Mutations in a minibinder against a Katanobacteria ribonuclease

The target was a ribonuclease from Katanobacteria.

Target sequence: MNRLSFEHNLFNKGVELIAGVDEVGRGALAGPMVAGAVILDKNVLLRVHEILTNNDVVPAEVQELQKYTLIKDSKLLTPKKREGLAGFIKSVCVSWSVFQISPQEIDTYNIPSCTQKAFYGVIKGLSVQPDHILTDAFRITAFPELIQTNIVGGDNLSLTIGAASIVAKVFRDSLMMDLSTDPTYACYEFYRHKGYGTKLHFAKIAQYGISPLHRKSFIL

Starting binder sequence: EVFLSYSLSYNNAKKQSTMTLFDGDEEIYSAIVDPSSPSFIEVRGLRLQLKRNGDDYYFEIVERR

All structures and changes in binding described here were predicted by computation, and none was measured.

The first design carried N12W, in the loop after the binder's first strand, and was predicted to weaken binding greatly. N12 had hydrogen-bonded to the backbone of target S91 and C93, and both paired its backbone with target V94 and rested against it. With tryptophan, the binder could not be placed reliably. A large ring probably could not stand in for a small amide so close to the target's backbone. The starting sequence remained the working design.

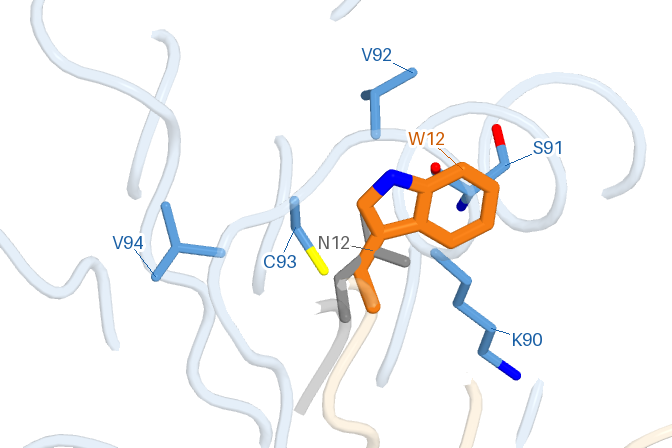
N12W beside target residues K90 to V94, with the old side chain in gray, the new one in orange and the target's residues in blue. Each close-up shows one of several predicted models, with close polar atoms joined by dashes; some don't hold up in repeat predictions, and the text doesn't count them.

N11D, at the end of the first strand, was expected to give a much stronger binder. Asparagine had hydrogen-bonded to target S127, whereas aspartate only lay against it. Elsewhere, binder K51 gained a salt bridge with target D178, and binder Y6 lost contact with target F171. The added negative charge may have suited the target, but the local contacts did not explain so large a gain. N11D entered the working design.

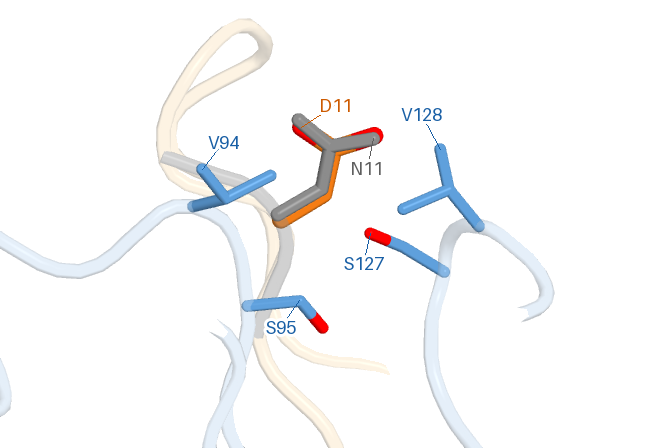
N11D with target V94, S95, S127 and V128.

S7R, in the middle of the first strand, was predicted to be beneficial. Serine had touched only target F99. Arginine kept that contact, extended to target G125 and hydrogen-bonded to the backbone of target G121, while binder S9 shifted its packing from target S97 to G125. The longer side chain plausibly helped by reaching from the target's strand to the neighboring helix. The mutation was carried forward.

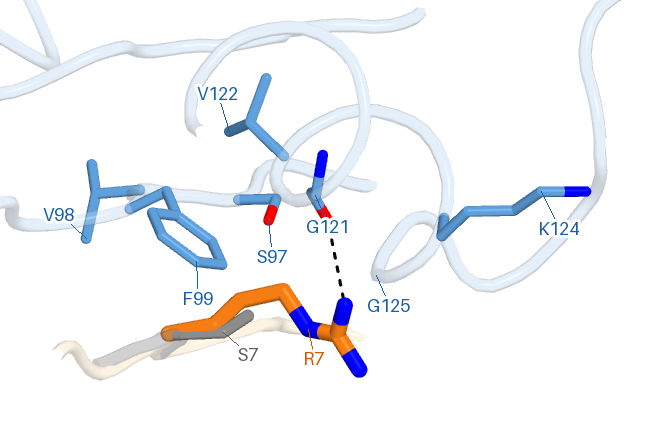
S7R with target F99, G121 and G125 among the surrounding residues.

In a loop of the binder, D55S was predicted to be neutral. Aspartate had only grazed target K90, and serine did the same, while binder N53 gained a contact with target S174. Opposite charges at such a marginal contact apparently contributed little. The working design kept D55.

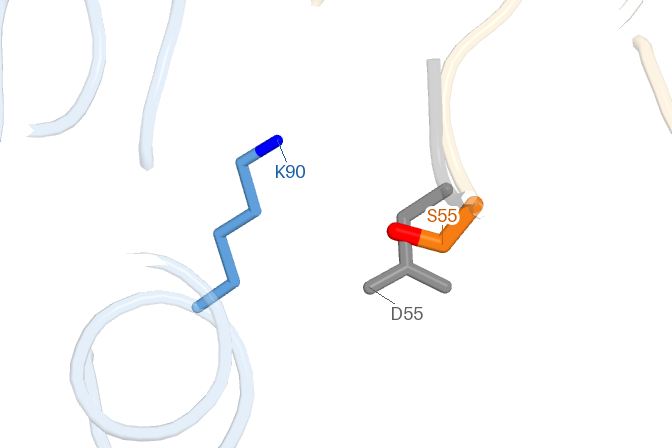
D55S near target K90.

The next design, with R7K, was far inferior by the score. Lysine still lay against target F99 and G125, but the hydrogen bond to the backbone of target G121 disappeared, as did one between binder S5 and target K117. Positive charge alone was evidently not enough. Lysine concentrates its charge in a small group that may have been poorly accommodated here, though the contacts did not establish which change mattered. R7 stayed.

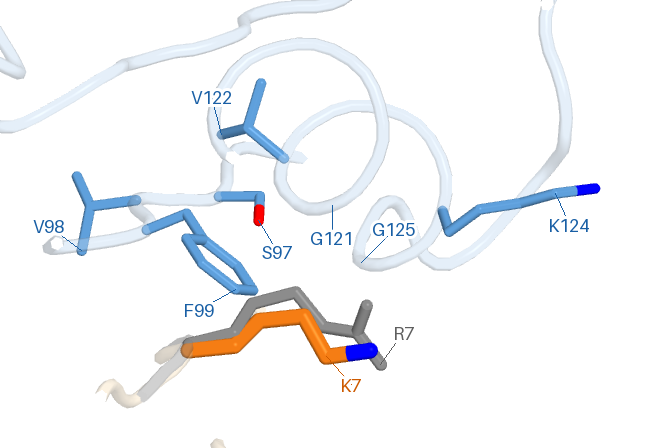
R7K facing target F99, G121 and G125.

L8Y, also on the first strand, was predicted to be strongly deleterious. Leucine had rested on target W96 while its backbone paired with target V98. Tyrosine preserved both interactions and added a backbone hydrogen bond to target S97, although binder N12 no longer packed against target V94. These small changes did not account for the large loss, but a rigid ring with a polar tip may have fitted this hydrophobic spot poorly. The mutation was dropped.

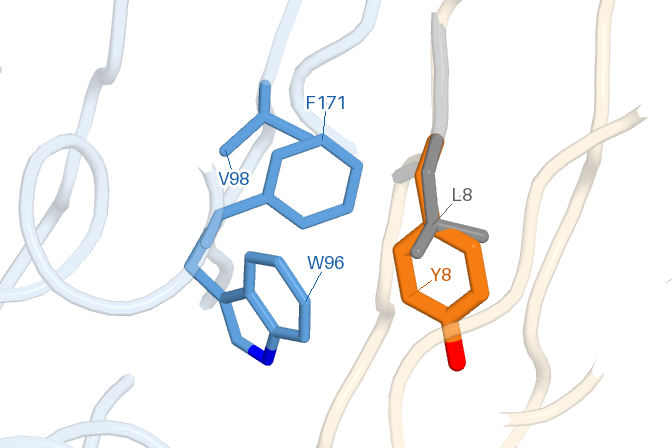
L8Y with target W96, V98 and F171.

At the same position, L8K was expected to make a much weaker binder. No dependable arrangement of the complex emerged, so lysine's contacts could not be described. A reasonable inference was that a charged group was costly where leucine had covered target W96, since burying a charge means stripping away its water. Leucine was retained.

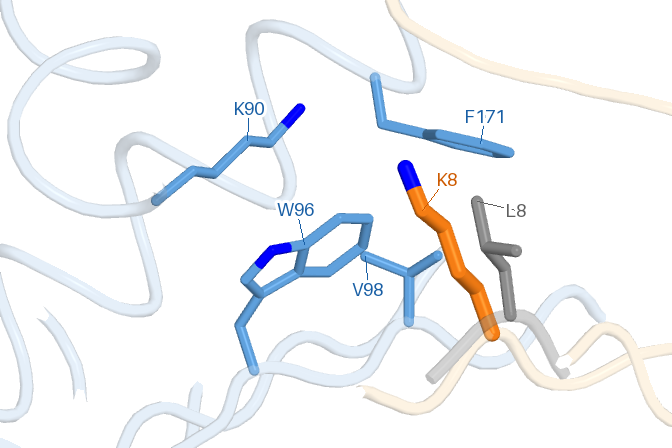
L8K, laid onto the earlier design's pose, with target K90, W96, V98 and F171.

Y58R, on the binder's sixth strand, left predicted binding about the same. Tyrosine had packed against target L175 and D178 and hydrogen-bonded to the latter. Arginine kept the packing and replaced the hydrogen bond with a salt bridge. Surface salt bridges compete with water and often bring little net benefit, which may have been the case here. The working design was unchanged.

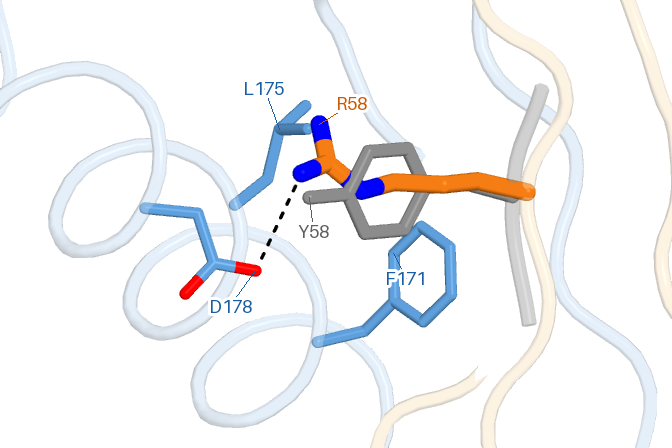
Y58R beside target F171, L175 and D178.

Near the beginning of the first strand, L4Y was predicted to weaken binding. Leucine had made only glancing contact with target S102 and E105. The tyrosine's backbone hydrogen-bonded to target Q100, and binder D55 settled against target K90, but binder F3 lost its packing on target T108 and binder S5 lost its hydrogen bond to target K117. The disturbance to these neighbors may have outweighed the gains. L4 was kept.

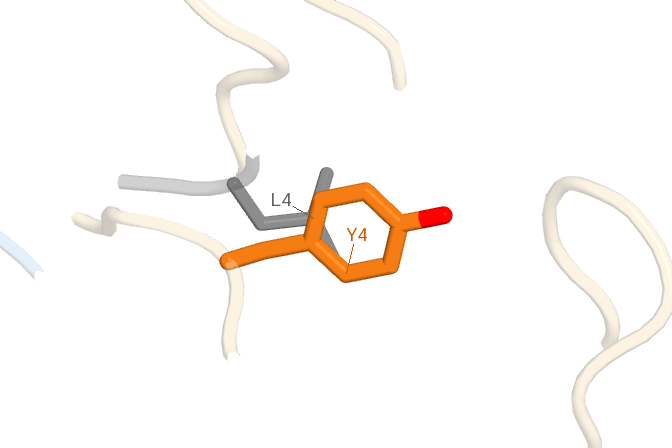
L4Y, with no target residue close enough to be drawn.

One position along, S5Y was far inferior by the score. Serine had touched target F99 and hydrogen-bonded to target K117. Tyrosine spread across target F99, I101, E105 and K117 and hydrogen-bonded to E105 instead. Touching more of the target was therefore no guarantee of improvement, and a small polar residue probably suited the space beside the paired strands better. The working design kept S5.

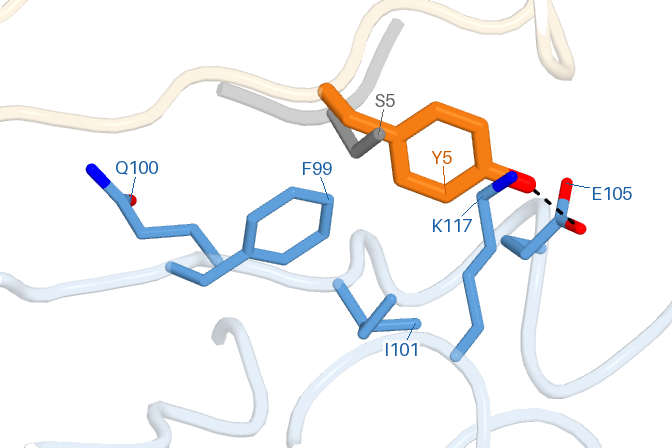
S5Y among target F99, Q100, I101, E105 and K117.

Y6Q, on the same strand, was predicted to strengthen binding greatly. Tyrosine had paired its backbone with target Q100, made a further hydrogen bond to that residue, and packed against both it and target F171. Glutamine kept only the backbone pairing and the packing on Q100. No new contact explained the gain, although a slimmer, flexible side chain might have let the strands pair with less strain. Y6Q joined N11D and S7R in the working design.

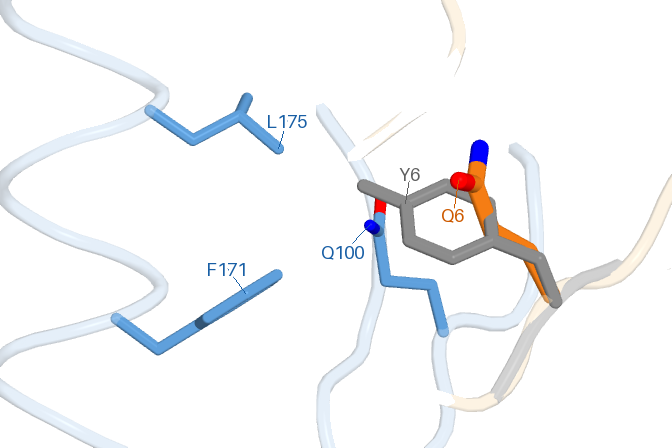
Y6Q with target Q100, F171 and L175.

Against this new working design, L8R was predicted to be deleterious. Arginine maintained the contact with target W96 and the pairing with target V98, and its backbone hydrogen-bonded to target S97, while binder S9 lost its own bond to S97. Taken with tyrosine and lysine, this suggested that the site preferred a compact, nonpolar side chain to longer ones with polar or charged ends. L8 again stayed.

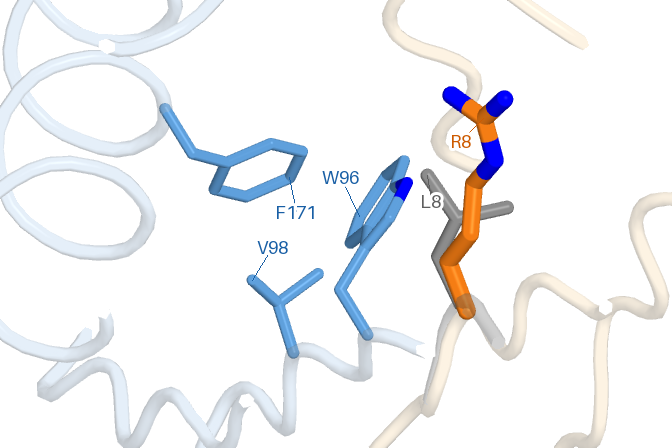
L8R next to target W96, V98 and F171.

The design with R7L was expected to bind about as well as the working design. Leucine covered target F99 and G125 without arginine's hydrogen bond to target G121, and binder S9 lost its bond to target S97 and its contact with G125. Neither the charge nor the G121 bond therefore seemed essential, so losing that bond could hardly be the whole explanation for lysine's result. Arginine and leucine may both have supplied useful packing without the penalty of lysine's concentrated charge. R7 was retained.

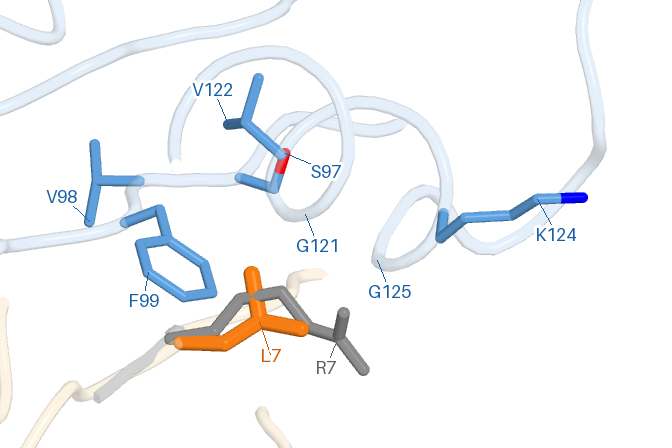
R7L alongside target F99, G121 and G125.

Y10H, late in the first strand, was predicted to be neutral. Like tyrosine, histidine lay on target W96 and used its backbone to hydrogen-bond with target S95 and W96. Binder N12 moved a hydrogen bond from the backbone of target S91 to that of K90 and lost its packing on target V94. The smaller ring appeared adequate but was not adopted.

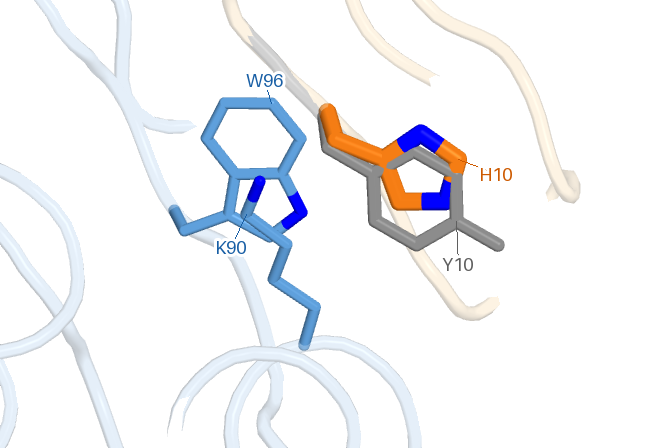
Y10H with target K90 and W96.

In the loop before the first strand, F3Q came out about level by the score. Phenylalanine had leaned on Q104 and T108 in a target helix. Glutamine gave up Q104 but stayed against T108 and hydrogen-bonded to it, so a polar interaction may have compensated for the lost packing. The working design kept F3.

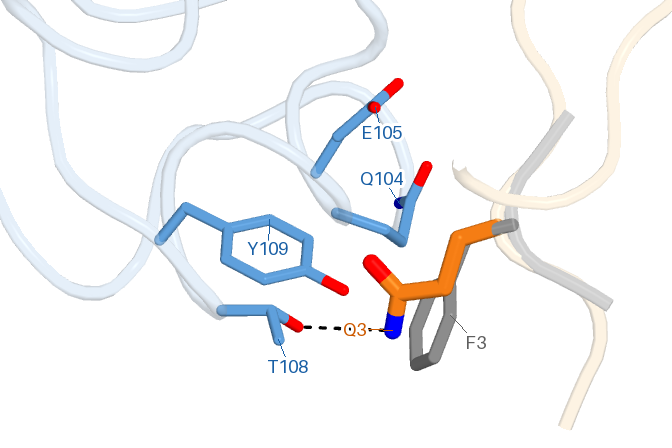
F3Q near target Q104, E105, T108 and Y109.

Y10V made no appreciable difference to predicted binding. Valine preserved the backbone hydrogen bonds to target S95 and W96 and still touched W96. Binder N12 rearranged as it had with histidine, and binder S9 lost its bond to target S97. Since three quite different side chains performed alike, position 10 probably contributed mainly through its backbone and needed no aromatic ring. Y10 remained.

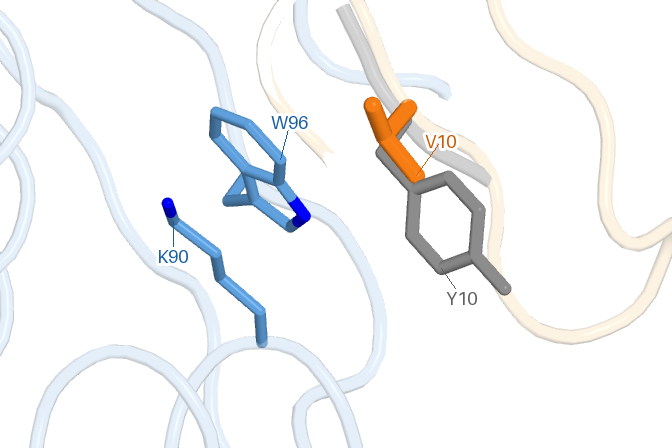
Y10V beside target K90 and W96.

Back on the sixth strand, Y58F was predicted to be neutral. Removing the hydroxyl removed the hydrogen bond to target D178, but the ring packed against target L175 and D178. Binder K51 gained packing and a salt bridge with D178, while binder E60 brought a like charge close to it. These changes may have offset one another, and packing on L175 was common to tyrosine, arginine and phenylalanine. The mutation was not carried forward.

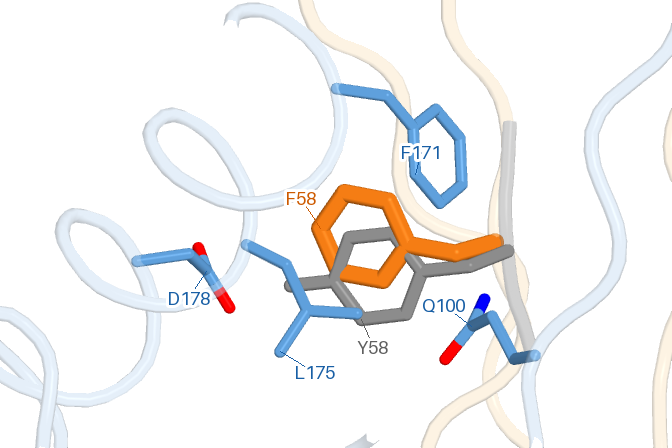
Y58F with target Q100, F171, L175 and D178.

D56F, on the same strand, was expected to give neither a stronger nor a weaker binder. Aspartate had formed a salt bridge with target K90 and touched target F171, whereas phenylalanine nestled against target K90, W96, V170 and F171. Binder D55 took over the salt bridge, and binder N53 and Y58 gained a hydrogen bond and packing, respectively, with target D178. One set of interactions seemed to have been traded for another of similar worth, and D56 stayed.

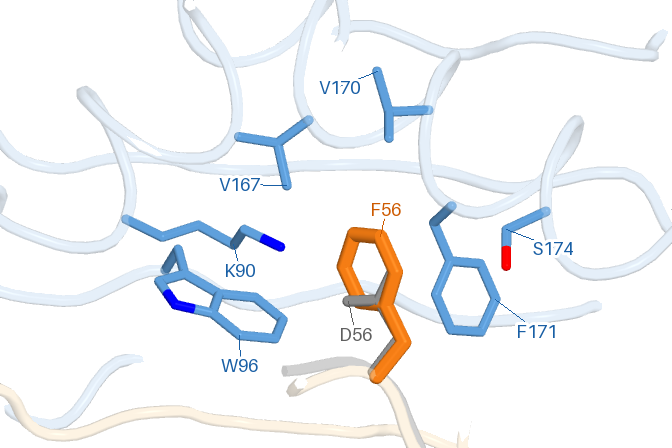
D56F among target K90, W96, V167, V170, F171 and S174.

The best design overall was N11D+S7R+Y6Q, which was expected to be a much stronger binder than the starting sequence, and its interface was modelled with confidence.

Final binder sequence: EVFLSQRLSYDNAKKQSTMTLFDGDEEIYSAIVDPSSPSFIEVRGLRLQLKRNGDDYYFEIVERR

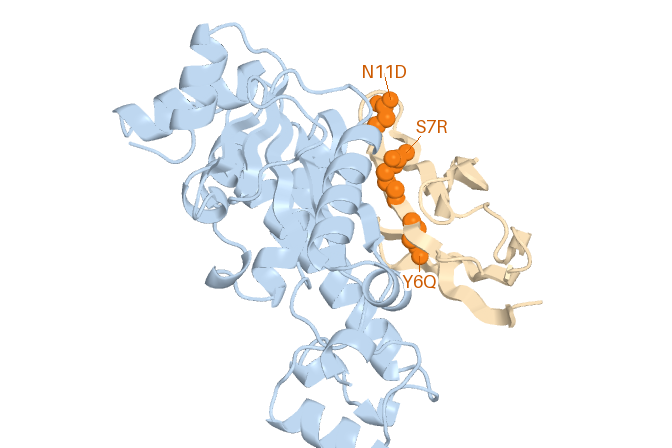
The whole final complex, with the target in pale blue, the binder in pale orange and the side chains that differ from the start as orange spheres.

The predictions favored a binder whose first strand ran along target V94 to Q100, with binder positions 6, 8, 10 and 12 pairing backbone to backbone with target Q100, V98, W96 and V94. Along this stretch of the binder, they preferred a small serine at 5, glutamine over tyrosine at 6, and arginine or leucine at 7 to cover target F99 and G125. They also favored leucine at 8 against target W96, aspartate over asparagine at 11 beside target S127, and asparagine at 12 to hydrogen-bond with the target's backbone.

Other binder positions were more forgiving. Position 10 accepted tyrosine, histidine or valine, position 3 phenylalanine or glutamine, and position 55 aspartate or serine. Position 56 could offer either a salt bridge or hydrophobic packing, and each residue tried at 58 reached target L175 and served about equally. What the predictions disfavored was bulky aromatic residues at binder positions 4, 5, 8 and 12, lysine at 7, and a positive charge at 8.